# Side-chain changes in a nanobody against a DUF2815 family protein

The target is a DUF2815 family protein from Pseudomonadota, possibly a single domain of it: MKKVIATSFADPKDVERYNKVLAETGSEKAALQAGDNGVGAWGDITATEEEAICALPPEVIKEKWGSLKQAKRKPVAVKYVDVVVTGVLGDIMPSVKNIKNGAGIDLNPGFAIRLGLKPPFKTDVEWEWGDGG

The starting design is a nanobody of 119 residues: EVQLVESGGGLVQPGRSLTLSCAASGFTDDYSPMGWYRQAPGKQRELVAAIGSVLTDYADSVKGRFTISRDNAKNSIYLQMNSLRPEDTALYYCARSLSPRFAFQFDYWGQGTQVTVSS

The predicted pose of the binder on its target:
């Protein structure tokens, strides 16, 4: 397993703020500056507790799968303390060179609740691809 | 890899029309935000039009004259530019992000296509 910093995404408060600003201003730009729209790079709904969904940097994805397209919904195991949860890749983080907060993985509400994490968080986790590789 | 290729620029007289095209490759199949920016000599790059996940946004200076559109089957966006003015002269860039949540924070840029509006 790889050790990385995990951050939350598609947090309920951020999705609420996105929807509020969008309704008030009619501007998706303003809404995205305020929050998170809860939709992943392949169309998965990330703003949900029903499914554990993560995001990874494009370089990490391409290293394993050769392309971004082939990585849609590939299994990802995440370990926090003594808890291991397997979910799917459902979104893409910025390129590694553009990541300012040091995060190596983003975890949605589905991962957070199953790992016992309360958004927002920034914490150490371990992860690996769930294909046995 | 991730690539954006603009085409359709040229020299046109004021009042005429042009259509710009941007072909994207190396991206996912879905919901990827894209947009058009322009930069005139000595000026800052500015947003012209963008397609987000929900809305289309236009710069005030082009509203009513320019129309952005998308053809997902071709992984392409277009900019229809009508009633062109000399102040529309610029290098026009296509831009894209990998995820809907990063719309308007575009990470990927094309090389640009020149539009020159002059008599």
């Amino acid at each position: 397993m790889k050790k990385v910093i995990a951050t939350s995404f598609a947090d309920p408060k951020d999705v609420e703020r996105y929807n509020k600003v969008l309704a008030e201003t009619g501007s998706e730009k303003a809404a995205l500056q305020a929050g998170d729209n809860g939709v992943g790079a392949w169309g998965d709904i990330t703003a949900t507790e029903e499914e554990a969904i993560c995001a990874l940097p494009p370089e990490v994805i391409k290293e394993k799968w050769g392309s971004l397209k082939q990585a849609k919904r590939k299994p990802v195991a995440v370990k926090y303390v003594d808890v291991v949860v397997t979910g799917v890749l459902g979104d893409i983080m910025p390129s590694v060179k553009n990541i300012k907060n040091g995060a190596g993985i983003d975890l949605n509400p589905g991962f957070a609740i199953r790992l016992g994490l309360k958004p927002p968080f920034k914490t150490d986790v371990e992860w690996e691809w769930g294909d046995g590789g | 890899e991730v690539q954006l290729v603009e085409s359709g620029g040229g020299l046109v007289q004021p009042g005429r029309s042009l259509t710009l095209s941007c072909a994207a490759s190396g991206f996912t199949d879905d919901y990827s935000p894209m947009g058009w920016y322009r930069q005139a000599p000595g000026k800052q790059r500015e947003l012209v039009a963008a397609i987000g996940s929900v809305l289309t946004d236009y710069a005030d200076s082009v509203k009513g004259r320019f129309t952005i559109s998308r053809d997902n089957a071709k992984n392409s966006i277009y900019l229809q530019m009508n009633s062109l003015r000399p102040e529309d002269t610029a290098l026009y860039y296509c831009a894209r992000s990998l995820s809907p949540r990063f719309a308007f924070q575009f990470d990927y840029w094309g090389q640009g296509t020149q539009v020159t509006v002059s008599s």

All structures and binding effects here are model predictions, and experiments might show otherwise. Residues are numbered sequentially along each chain, without an antibody numbering scheme.

All three binding loops meet the target. In CDR1, T28 and Y31 lie against target W42, and D29 forms a salt bridge with target K69. In CDR2, S53, V54 and L55 gather around target E28. CDR3, from L98 to F104, spans several target loops and the neighbouring helices, while framework residue E1 pairs with target K62. This design is the first reference. Each variant is built on the current reference and replaces it only by ranking higher.

1. With S53M in CDR2 and R101G in CDR3, predicted affinity falls sharply. In the reference, S53 hydrogen-bonds to target E28 and N37, and R101 forms salt bridges with target D91 and D106. Neither new side chain offers that polar chemistry, and the variant cannot be placed reliably on the target. The two effects cannot be separated.

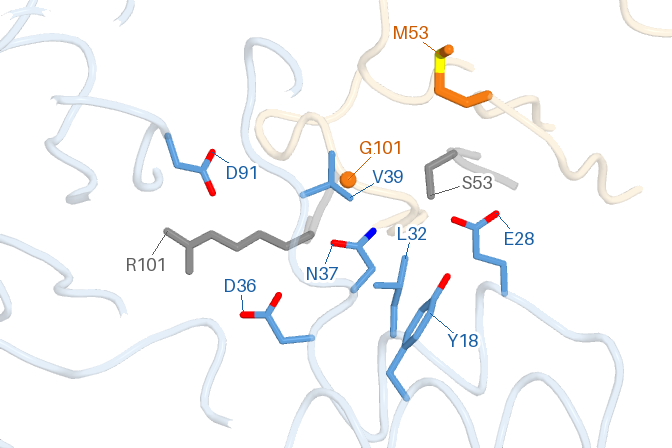
R101G and S53M overlaid on the earlier pose near target E28, N37 and D91, with old side chains gray, new ones orange and target residues blue. Only one of the repeated predictions is pictured each time, with dashes for its possible hydrogen bonds; only those that persist from model to model count as bonds in the text.

2. G52H in CDR2 leaves the ranking about level, so the reference stays. Glycine only grazes target E28, whereas histidine rests against it. That gain may be offset by the loss of the backbone hydrogen bonds from binder S53 and V54 to the same glutamate, and of the binder's E1 salt bridge.

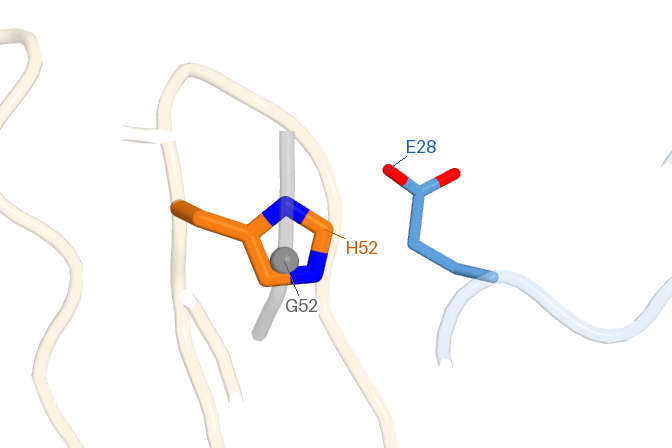
G52H beside target E28.

3. The CDR3 change L98V ranks lower. Leucine reaches both P58 and I92 of the target, but the shorter valine reaches only I92. Reach across this hydrophobic patch probably matters, although contacts also come and go elsewhere, with binder F102 losing target M93.

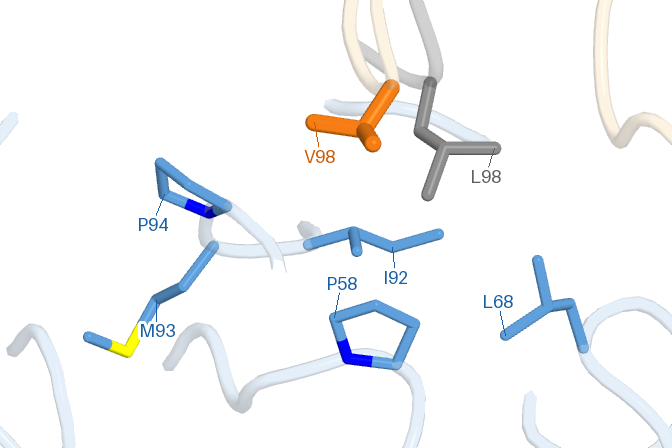
L98V with target P58, I92 and M93.

4. Pairing D29P in CDR1 with P100I in CDR3 gives a variant that underperforms badly in silico. No dependable binding geometry emerges. Proline cannot replace the charge that D29 presents to target K69. P100 normally fits against target V39 and G40 while its backbone hydrogen-bonds to target N37, and isoleucine may disturb that local shape. Either change could be responsible.

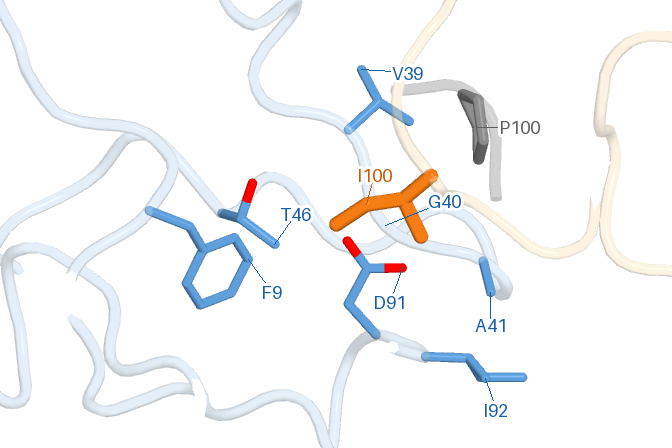
P100I overlaid on the earlier pose near target V39, G40 and A41.

5. F104L in CDR3 ranks far lower. The phenylalanine ring lies along target E28 and K29, whose side chains offer nonpolar surface beneath their charged tips. With leucine, the nanobody's placement becomes uncertain, which suggests that this helical site needs a broad ring as well as hydrophobicity.

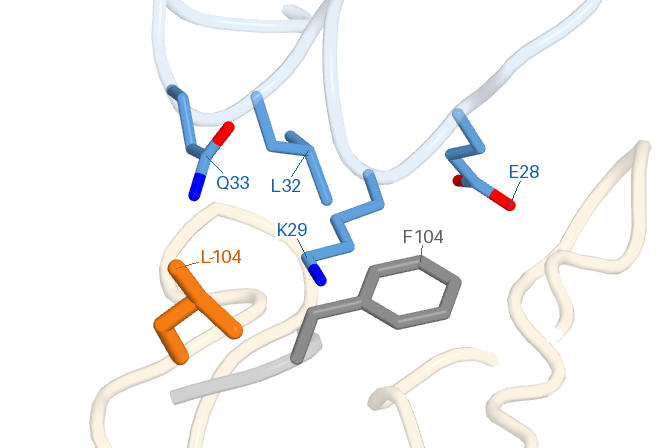
F104L beside target E28, K29 and L32.

6. When L98F and R101Y enter CDR3 together, predicted affinity falls steeply. The modelled complex is too uncertain to assign new contacts. Tyrosine lacks the positive charge that suits target D91 and D106, and phenylalanine may crowd leucine's place by target P58 and I92, but neither effect is isolated.

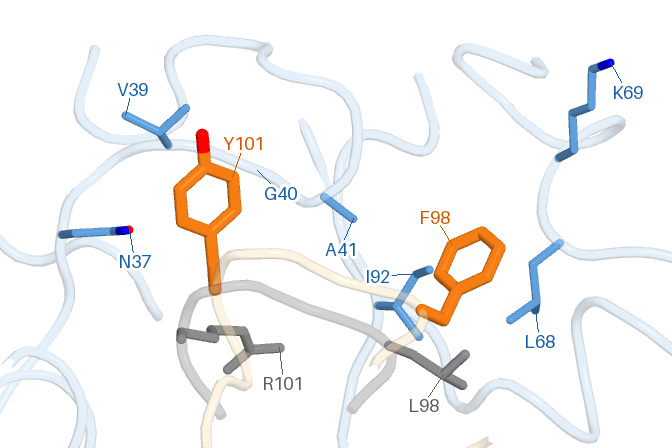
R101Y and L98F with target N37, V39, L68 and I92.

7. G52T in CDR2 outperforms the reference in silico and is carried forward. Where glycine hardly reached target E28, threonine both leans on it and hydrogen-bonds to it. A compact hydroxyl-bearing side chain appears to suit this carboxylate, even though binder S53 and V54 give up their backbone bonds to it and binder L55 loses target G26.

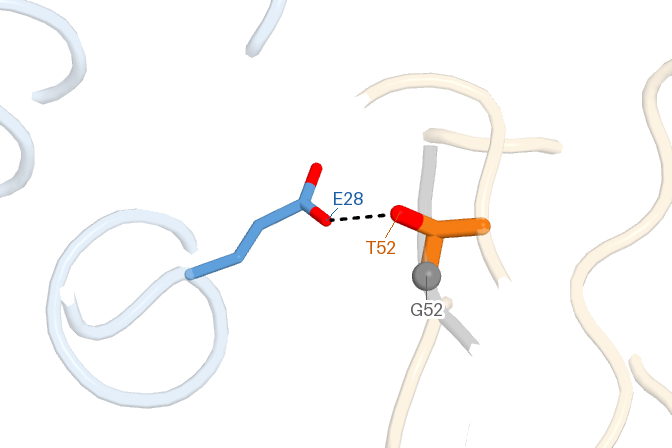
G52T beside target E28.

8. With D29S in CDR1 and S53V in CDR2, predicted affinity rises, and both changes join the reference. In the T52 background, neither D29 nor S53 holds a persistent target contact. V53 makes none either, but S29 hydrogen-bonds to the backbone of target A41. Binder T28 releases target A41 and W42, while binder F27 settles against target W42, L68 and I92. This CDR1 rearrangement may explain the gain, though neither change is tested alone.

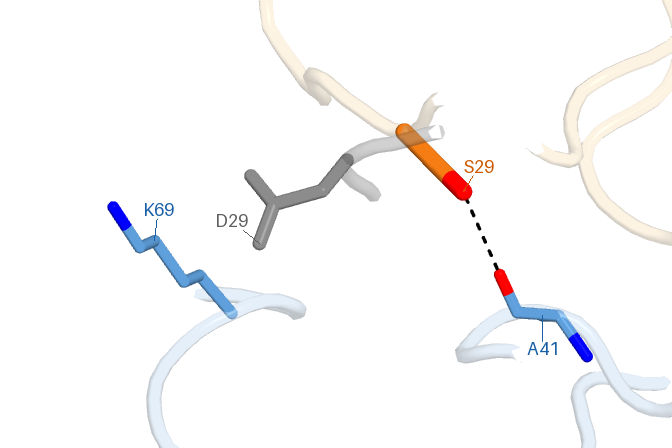
D29S with target A41 and K69.

9. The CDR3 variant R101M ranks far below the reference. Methionine preserves arginine's contacts with target F9 and D36 but loses the salt bridges to target D91 and D106. Because the packing survives, this single change points to charge as the essential feature.

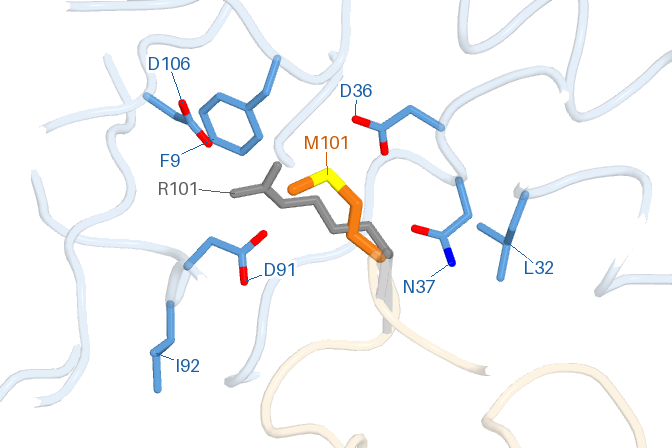
R101M among target F9, D36, D91 and D106.

10. F102I, also in CDR3, underperforms heavily in silico. Phenylalanine covers target M93 and P94, whereas isoleucine touches only P94. Aromatic faces pair well with methionine and proline, and a smaller branched side chain probably cannot span both.

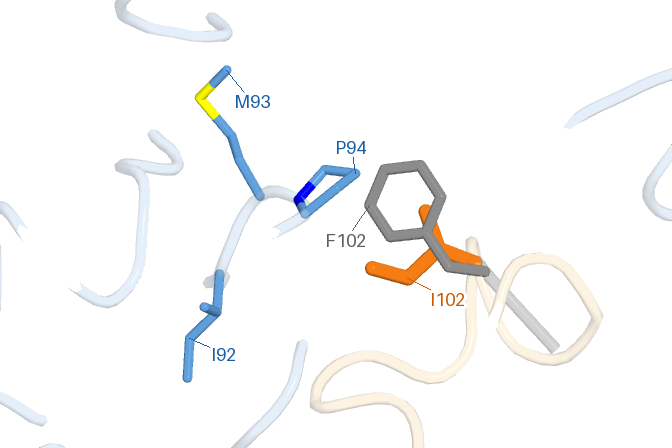
F102I with target I92, M93 and P94.

11. Combining P100T and F104Q in CDR3 brings a large fall in predicted affinity. The variant finds no convincing position on the target. Threonine removes proline's backbone constraint near target V39 and G40, and glutamine puts a polar amide where the ring covered target E28, K29 and L32. Both could contribute.

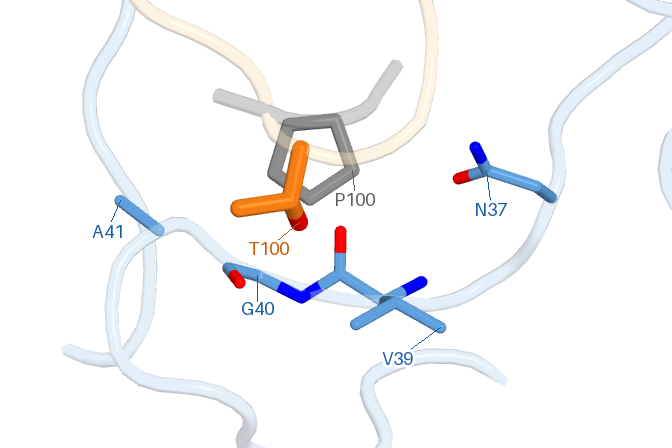
P100T overlaid on the earlier pose near target N37, V39 and G40.

12. L55G in CDR2 ranks higher and becomes part of the reference. Leucine's contact with target E28 disappears, glycine makes no lasting replacement, and binder T52 keeps only its hydrogen bond to that residue. The contacts do not explain the gain. Glycine may let the loop adopt a less strained shape.

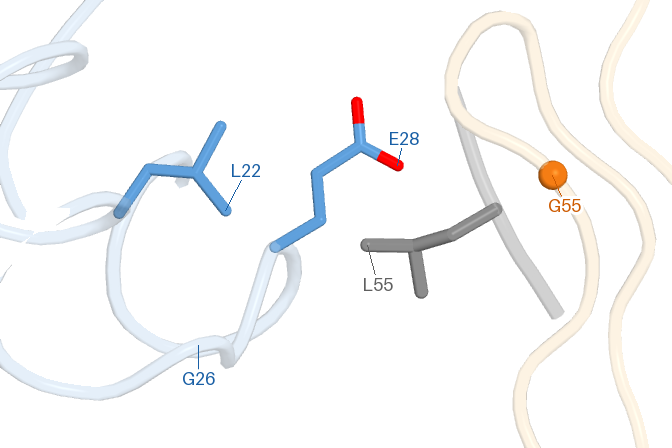
L55G near target L22, G26 and E28.

13. A variant carrying V54R in CDR2 and P100N in CDR3 ranks much lower. Position 54 leaves target E28 for target Y18 and the backbone of N37. N100 touches target N37 and hydrogen-bonds to the backbone of target V39, but proline's backbone bond and its fit against target V39 and G40 are gone. Binder F104 also loses target E28. The new contacts apparently fail to compensate, and the cost cannot be assigned to one change.

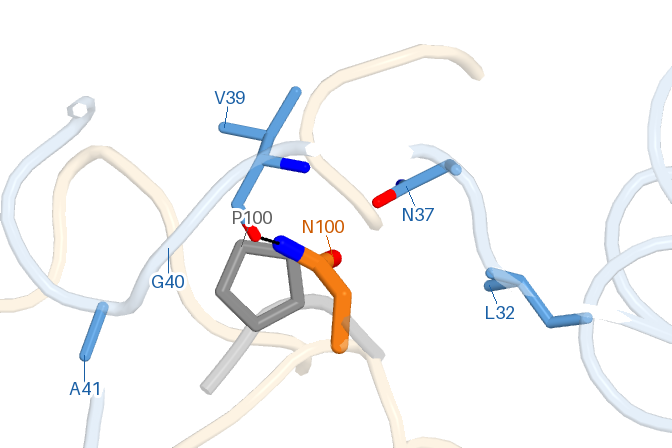
P100N with target N37, V39 and G40.

14. Predicted affinity falls a long way with R101L in CDR3. No trustworthy arrangement of the complex results. Like methionine, leucine is uncharged and cannot pair with target D91 and D106, which strengthens the case for a positive charge here.

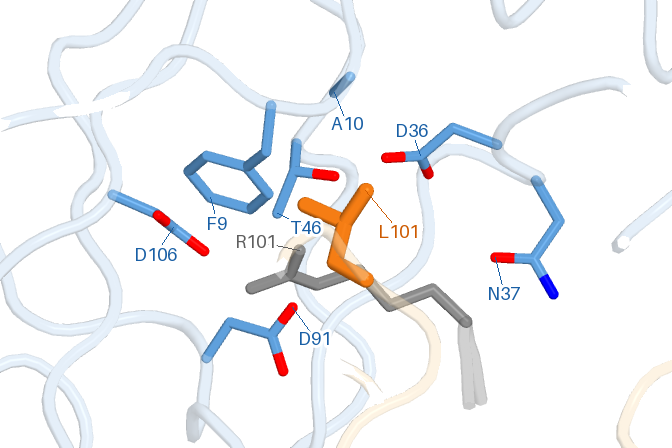
R101L overlaid on the earlier pose near target F9, D36, D91 and D106.

15. Together, the CDR1 changes F27Y and Y31R underperform in silico. Y27 keeps target L68 but loses W42 and I92, while R31 keeps target G43 but also loses W42. The hydrogen bond from binder S29 goes too, although binder D107 gains contact with target P94 and N98. Uncovering the tryptophan is a plausible shared cost.

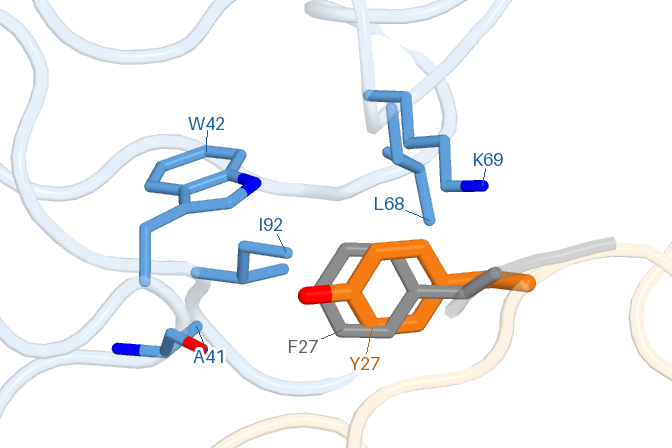
F27Y with target W42, L68 and I92.

16. T52N in CDR2 ranks far lower. Both threonine and asparagine hydrogen-bond to target E28, so the contacts leave the drop unexplained. Alongside the glycine and histidine results, it hints that threonine's compact, branched shape matters in addition to the bond.

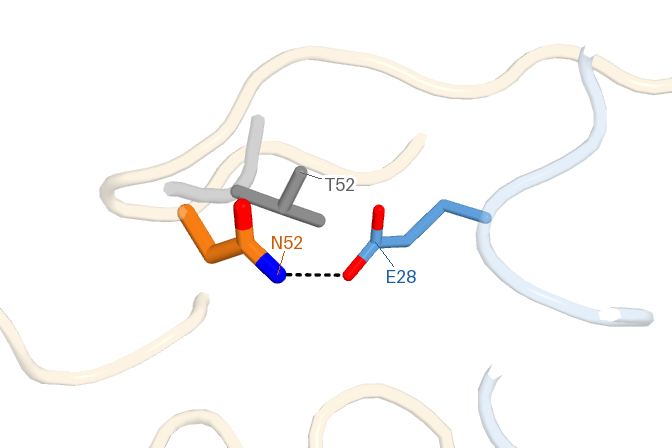
T52N beside target E28.

17. With F104H and D107L in CDR3, the variant underperforms by a wide margin in silico. Its binding geometry is unresolved. Histidine is smaller and more polar than the ring that covered target E28, K29 and L32, while D107 only skims target P94, S95 and N98. The earlier F104L result casts suspicion on position 104, but D107L may contribute.

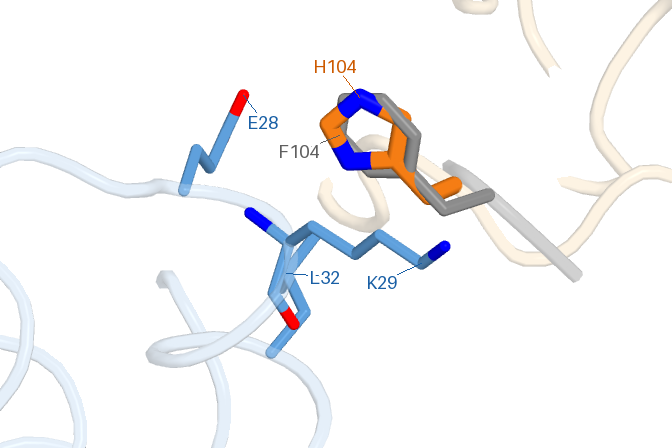
F104H overlaid on the earlier pose near target E28, K29 and L32.

18. For Y31W in CDR1 with F104L in CDR3, predicted affinity falls. Tryptophan retains target W42 and G43 and adds V39, but leucine holds only target K29, losing E28 and L32. The fall is milder than for F104L alone, yet the reference has changed since then, so tryptophan cannot be credited with softening it.

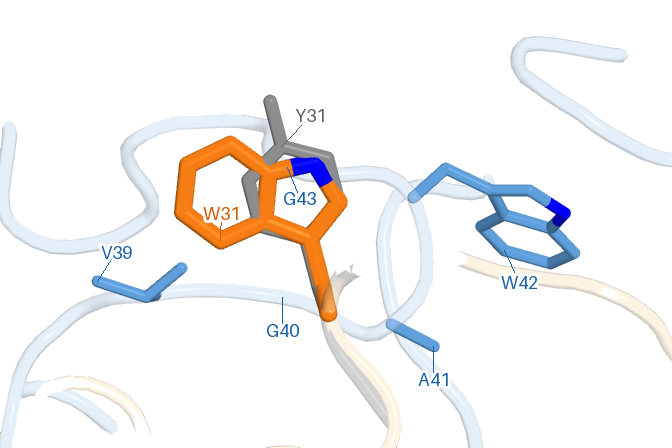
Y31W with target V39, W42 and G43.

The best design overall is variant 12, which carries D29S, G52T, S53V and L55G. It ranks far higher than the start, and its interface is predicted with confidence.

Its sequence is: EVQLVESGGGLVQPGRSLTLSCAASGFTSDYSPMGWYRQAPGKQRELVAAITVVGTDYADSVKGRFTISRDNAKNSIYLQMNSLRPEDTALYYCARSLSPRFAFQFDYWGQGTQVTVSS

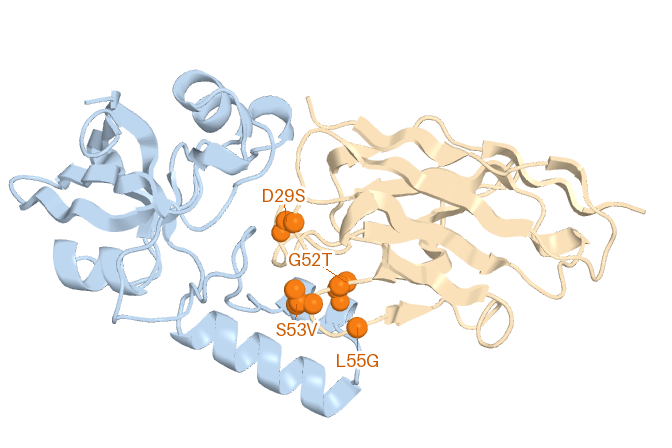
The whole final complex, with the target pale blue, the binder pale orange and side chains that differ from the start as orange spheres.

Against this target, the predictions favor an interface carried by CDR3. They call for arginine at 101 to pair with target D91 and D106, phenylalanine at 102 over target M93 and P94, and phenylalanine at 104 along target E28, K29 and L32. Leucine at 98 supplies the reach to target P58 and I92. Proline at 100 seems worth keeping, although it is only ever replaced alongside another change.

In CDR1, the favored arrangement has aromatic F27 and Y31 against target W42, with a small serine at 29 bonding to the target backbone. In CDR2, it has threonine at 52 facing target E28, and glycine at 55. The predictions argue against removing the charge at 101, shrinking the hydrophobic side chains at 98, 102 or 104, and assuming that any hydrogen-bond donor will serve at 52.